User: The target is a WYL domain-containing protein from Coriobacteriales.

Target sequence: MRGLVAEEVECRRPWRFEIEFDEGKAAPHGTTADELYDRVGAFVEPYGNVRVARGTWQVCEGADEFRAQPVALARLVRERWVMQSVRAITYCEDGVEGDYLDVVRRVSPRLICD

Starting minibinder: VEELSAEEILELIEEMAEKNGLAFHFIFRVLYRMIIMLIFKRKWSKEEKEKIKENAKEVIEEFKKLIDNQELVEELERIKERVESL

Reply: All structures and binding effects here are computed predictions, and only experiments could confirm them.

User: What happens if binder Asp68 is mutated to Ile?

Reply: That gives a predicted loss. Asp68, in the loop after helix 3, forms a salt bridge with target Arg110, rests against Ser108 and makes a backbone hydrogen bond with Val107. With Ile there is no reliable pose, probably because a hydrocarbon side chain cannot pair with the arginine. The starting design remains the running best.

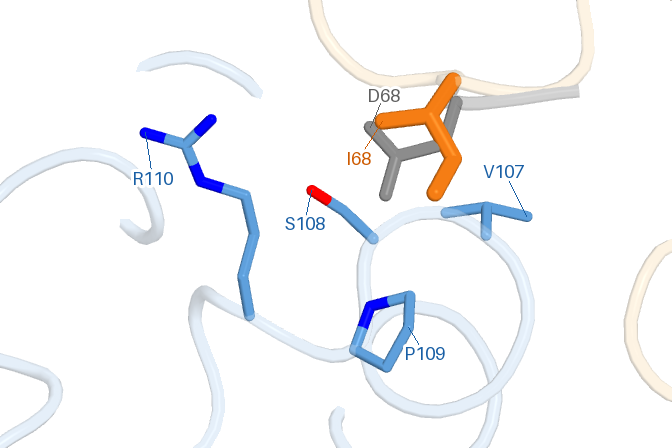
Asp68 to Ile near target Val107, Ser108 and Arg110, with the old side chain gray, the new one orange and target residues blue. Each close-up shows one of several predicted models, with close polar atoms joined by dashes; a bond that most other predictions lack is treated as absent in the text.

User: What about Glu62 to Asp?

Reply: The predicted loss is large, so the mutation is dropped. From helix 3, Glu62 lies against target Val71 and forms salt bridges with Arg75 and Arg78. The Asp candidate cannot be placed with confidence. It keeps the charge but is one carbon shorter, which suggests that reach matters here.

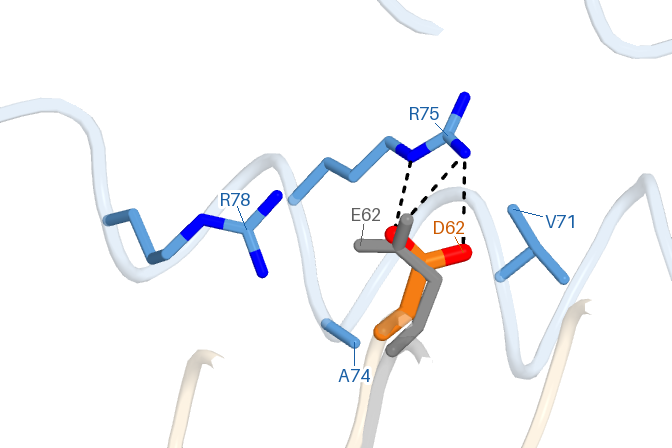
Glu62 to Asp beside target Val71, Arg75 and Arg78.

User: And Phe28 to Gly?

Reply: The prediction is essentially unchanged, and the running best stays. Neither residue at this helix 2 position makes lasting contact with the target, which may be why losing a whole ring matters so little.

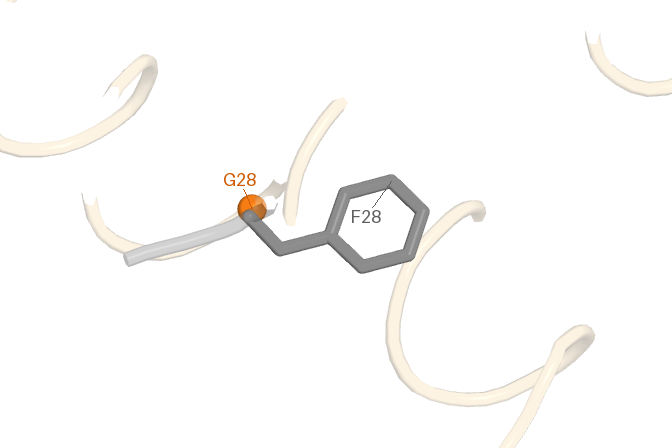
Phe28 to Gly, with no target residue near enough to be drawn.

User: How does Phe24 to Tyr fare together with Glu62 to Asp?

Reply: The pair brings a large predicted loss and is discarded. Phe24, in the loop before helix 2, has no stable target contact, and the candidate has no trustworthy pose. Shortening Glu62, the partner of target Arg75 and Arg78, is already very costly alone, so this says little about Tyr24.

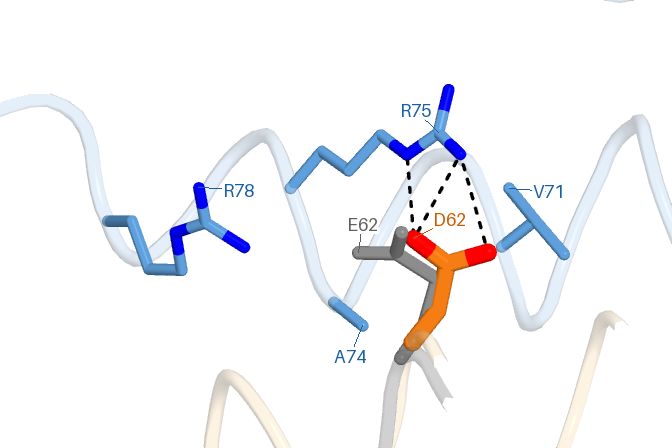
Glu62 to Asp, with target Val71, Ala74, Arg75 and Arg78.

User: What does Arg29 to Gln do?

Reply: It produces a predicted loss and is not kept. Arg29 on helix 2 forms a salt bridge with target Glu93 and leans on Val96. Gln leaves the pose uncertain, plausibly because a shorter, neutral side chain cannot replace that charge pairing.

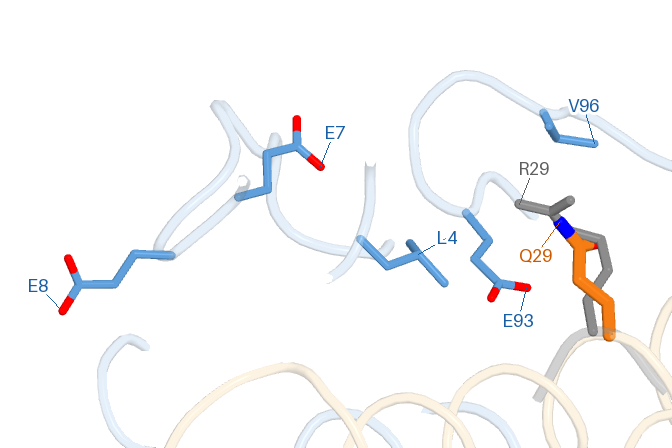
Arg29 to Gln near target Glu93 and Val96.

User: Suppose a candidate combines Ile36 to Leu, Lys51 to Gln and Glu58 to Lys.

Reply: A loss is predicted, so the starting design stays. Glu58 on helix 3 sits against target Val71 and pairs with Arg67 and Arg75, whereas Lys58 holds none of these contacts. Leu36 only grazes target Val9, and Gln51 gives up a marginal touch on Asp64. Reversing the charge beside the arginines is the likeliest cause, though it is not tested alone.

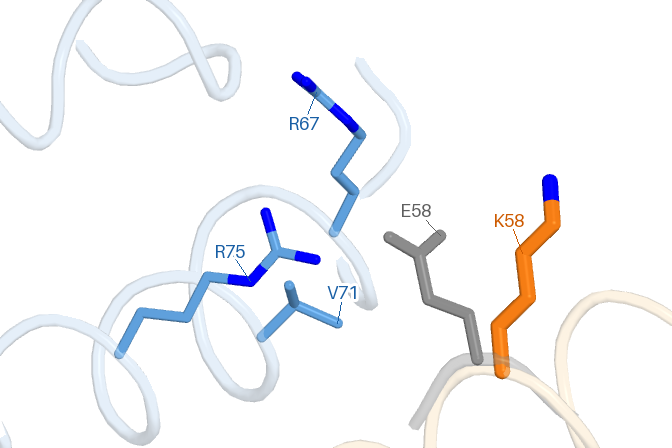
Glu58 to Lys beside target Arg67, Val71 and Arg75.

User: What about Phe26 to Tyr?

Reply: This is a predicted gain, and the candidate becomes the running best. Phe26 on helix 2 nestles against target Pro70, Tyr91 and Tyr100. Tyr26 keeps Tyr91 and Tyr100, trades Pro70 for Val103 and hydrogen bonds to Glu93, while binder Arg33 leaves target Trp15. The added hydroxyl seems to suit an aromatic patch with an acid at its edge.

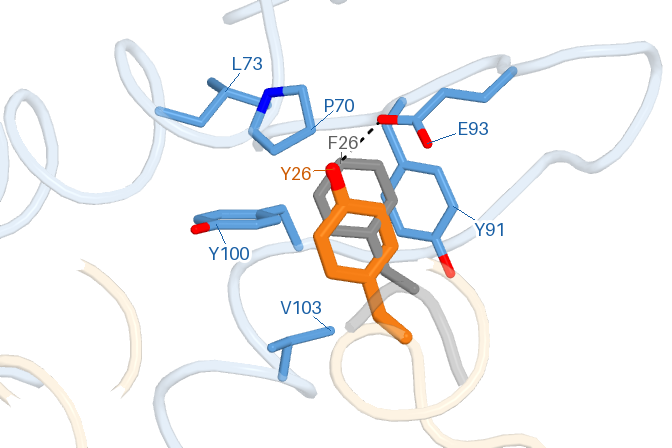
Phe26 to Tyr among target Pro70, Tyr91, Glu93, Tyr100 and Val103.

User: And Met34 to Gln with Lys51 to Gln?

Reply: Together they yield a predicted gain, and both join the running best. Gln34 on helix 2 lies against target Phe66, as Met did. Gln51 on helix 3 drops the faint contact with target Asp64, and binder Arg33 returns to target Trp15. These small shifts do not clearly explain the gain, and neither mutation can be credited alone.

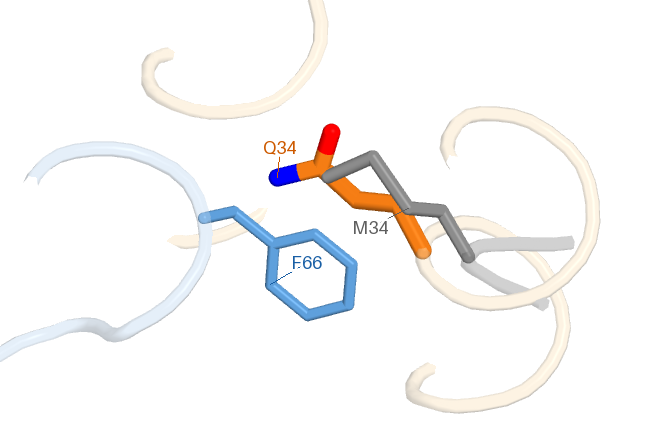
Met34 to Gln next to target Phe66.

User: What comes of Tyr26 to Met, Ile27 to Phe and Phe63 to Ala?

Reply: A large predicted loss follows, and none is kept. In the running best, Tyr26 occupies the target's aromatic patch, Ile27 touches target Val107, and Phe63 on helix 3 covers target Pro70. The candidate has no dependable pose. Removing the rings at 26 and 63 while enlarging 27 may spoil the hydrophobic fit, but the effects cannot be separated.

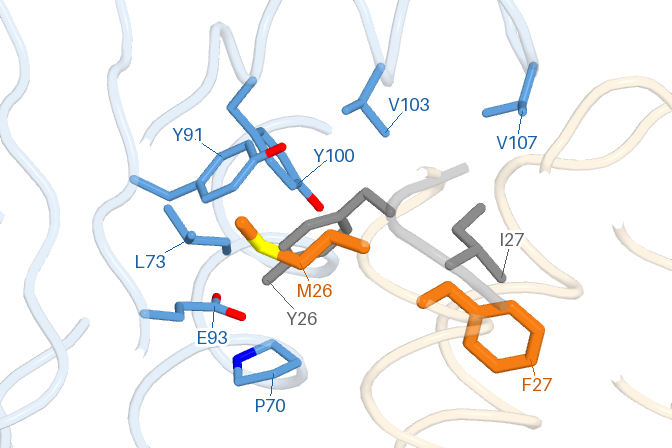
Tyr26 to Met and Ile27 to Phe, laid onto the earlier design's pose near target Tyr91, Tyr100, Val103 and Val107.

User: How about Asn20 to His and Arg33 to Lys?

Reply: There is no real predicted change, so the running best stands. Position 20 on helix 1 stays clear of the target either way. Like Arg, Lys33 on helix 2 touches target Trp15 and Phe66 and pairs with Asp94, and it also reaches Glu93. Either positive side chain appears to serve this acidic spot.

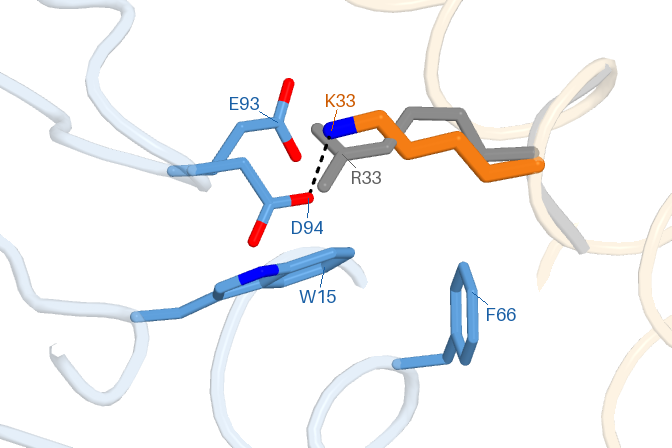
Arg33 to Lys among target Trp15, Phe66, Glu93 and Asp94.

User: What if Gln34 to Gly, Glu58 to Phe and Asp68 to Glu come together?

Reply: They give a large predicted loss and are set aside. Gly34 hardly reaches target Phe66, and glycine also tends to destabilize helices. Phe58 still lies against target Arg67 and Val71 but forfeits the salt bridges to Arg67 and Arg75. Glu68 keeps Asp's contacts and adds target Pro109 and the Arg110 backbone, so the other mutations look more suspect.

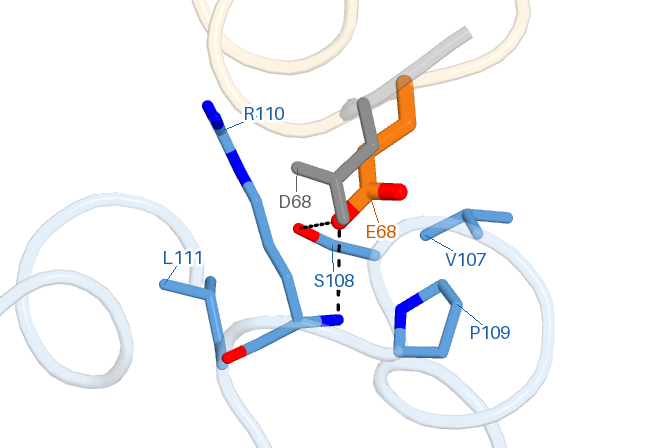
Asp68 to Glu beside target Ser108, Pro109 and Arg110.

User: And Arg33 to Lys, Leu66 to Lys and Ile67 to His?

Reply: The result is a large predicted loss, leaving the running best in place. Binder Leu66 and Ile67, where helix 3 ends, both press on target Val107, and the candidate has no convincing pose. Since Lys33 is tolerated in an earlier candidate, the likelier problem is placing polar side chains on that hydrophobic contact.

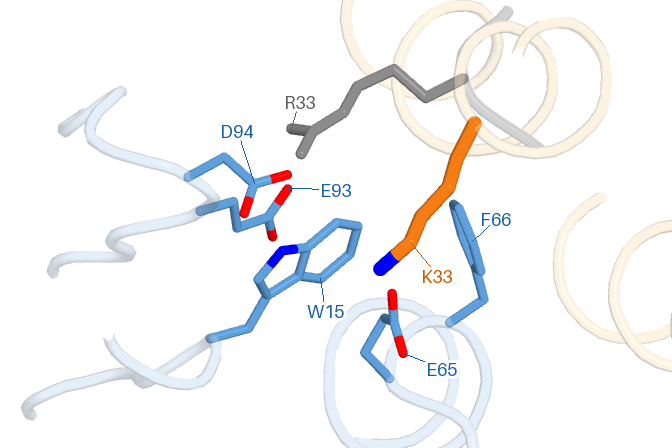
Arg33 to Lys, laid onto the earlier design's pose near target Trp15, Phe66, Glu93 and Asp94.

User: What about Tyr26 to Glu, Glu62 to Phe and Lys65 to Ala?

Reply: This candidate also shows a large predicted loss and is dropped. Its pose is unresolved, but Glu26 would replace a ring with a negative charge near target Glu93, and Phe62 cannot form salt bridges with target Arg75 and Arg78. Ala65 removes a positive charge next to target Arg78, though any relief is hidden by the overall loss.

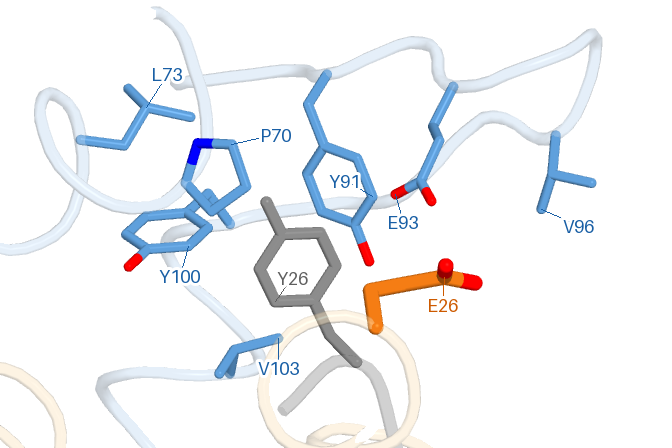
Tyr26 to Glu among target Tyr91, Glu93, Tyr100 and Val103.

User: How do Ala23 to Asp, Ile36 to Ser and Asp68 to Glu fare?

Reply: They bring a predicted gain and make a new running best. Glu68 retains the salt bridge with target Arg110, adds a hydrogen bond to its backbone and touches Pro109. Asp23 and Ser36 make no lasting target contact, although binder Leu22 now meets target Val107 and binder His25 hydrogen bonds to the backbone of target Val103. The longer acid plausibly helps, but the gain belongs to the set.

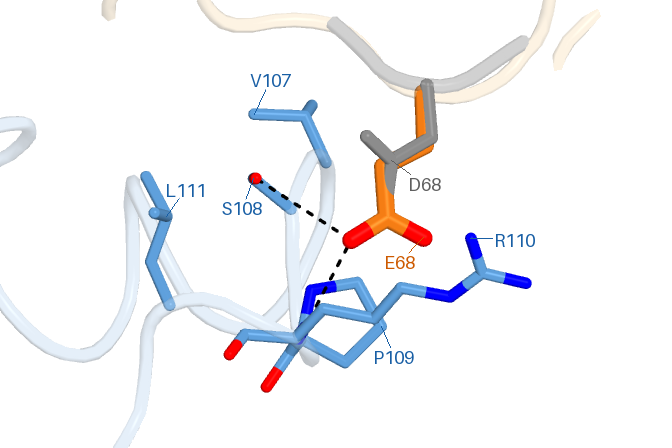
Asp68 to Glu against target Val107, Ser108, Pro109 and Arg110.

User: What does Glu68 to Arg do?

Reply: It causes a large predicted loss, so Glu68 stays. The backbone hydrogen bond with target Val107 survives, but the contacts with Ser108 and Pro109 vanish, and the salt bridge to Arg110 gives way to like charges side by side. Contacts also shift around the binder's loop before helix 2. Together with the Ile result, this points to a preference for an acid at 68.

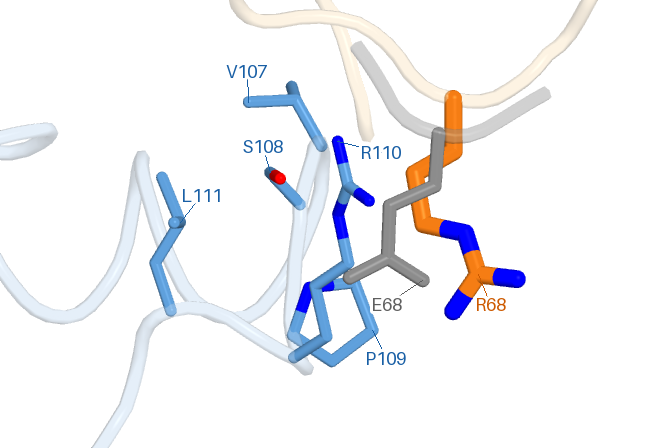
Glu68 to Arg near target Ser108, Pro109 and Arg110.

User: And Ile27 to Trp, Asn55 to Tyr and Glu62 to Phe?

Reply: The predicted loss is large, no credible pose emerges, and the running best holds. Ile27 normally touches target Val107, Asn55 on helix 3 hydrogen bonds to target Asp64, and Glu62 pairs with target Arg75 and Arg78. Bulky rings may crowd these sites, and losing Glu62 could be enough by itself.

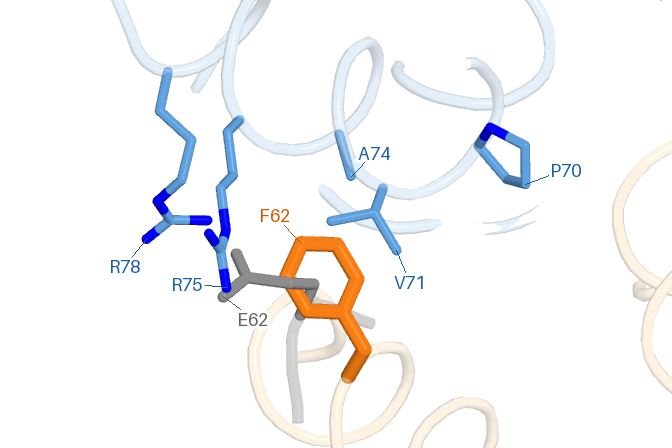
Glu62 to Phe beside target Val71, Arg75 and Arg78.

User: What about Phe24 to Tyr with Arg33 to Lys?

Reply: A gain is predicted, and both enter the running best. Tyr24 settles against target Val107, where Phe had no stable contact. Lys33 keeps target Phe66 and Asp94 but lets go of Trp15 and Glu93. Binder Asp23 now pairs with target Arg106, while binder Leu22 and His25 lose their contacts. The earlier neutral result with Lys33 hints that Tyr24 contributes more, but neither is isolated.

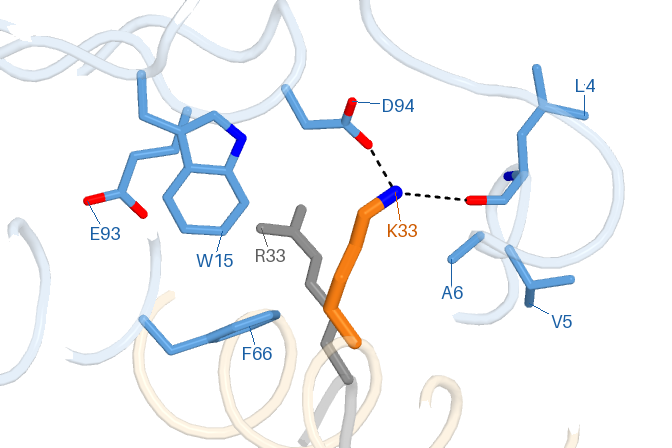
Arg33 to Lys near target Trp15, Phe66, Glu93 and Asp94.

User: What happens with Phe40 to Gln, Glu62 to Lys and Glu68 to Asp?

Reply: That combination is a large predicted loss and is not kept. The binder adopts a different pose, with Lys62 against target Phe66 instead of Arg75 and Arg78, and Asp68 out of contact. Position 40 on helix 2 is off the interface either way. Since Asp68 pairs with target Arg110 in earlier designs, repulsion between Lys62 and the target's arginines is the more plausible trigger.

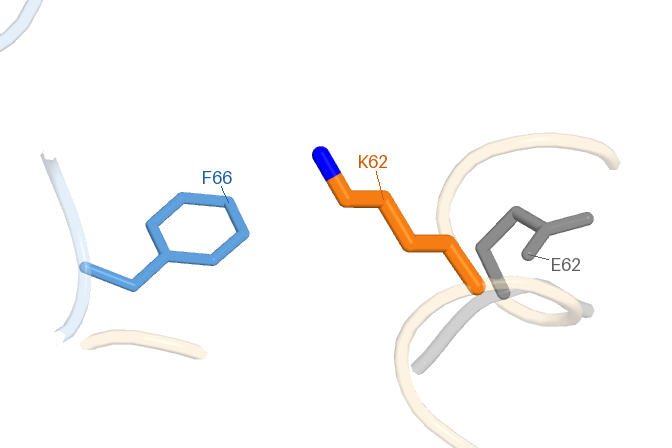
Glu62 to Lys near target Phe66, with the old binder laid onto the new pose.

User: Which design is best overall, and what does this target want from a binder?

Reply: The best carries Ala23 to Asp, Phe24 to Tyr, Phe26 to Tyr, Arg33 to Lys, Met34 to Gln, Ile36 to Ser, Lys51 to Gln and Asp68 to Glu. It shows a large predicted gain over the start, with a confidently modelled interface.

Its sequence is: VEELSAEEILELIEEMAEKNGLDYHYIFRVLYKQISMLIFKRKWSKEEKEQIKENAKEVIEEFKKLIENQELVEELERIKERVESL

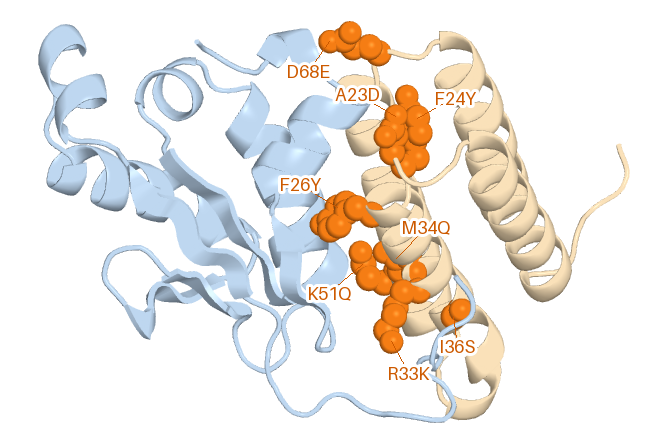
The final complex, with the target pale blue, the binder pale orange and side chains that differ from the start as orange spheres.

The predictions favor acids facing the target's arginines: Glu62 for Arg75 and Arg78, Glu58 for Arg67, and an acid at 68, Glu in the best design, for Arg110. On helix 2 they favor Tyr26 between target Tyr91, Tyr100 and Glu93, along with Arg29 near target Glu93 and Val96, and Lys or Arg at 33 for target Asp94.

Nonpolar contacts complete the modelled interface. Binder Val30, Gln34, Met37 and Val59 surround target Phe66, while binder Tyr24, Leu66 and Ile67 cover target Val107.

The clearest things to avoid are shortening Glu62, neutralizing Arg29, and putting a hydrophobic or positive residue at 68. Combined mutations also argue, less directly, against removing the acid at 58 or 62, losing the ring at 26, placing glycine at 34, or making binder positions 66 and 67 polar.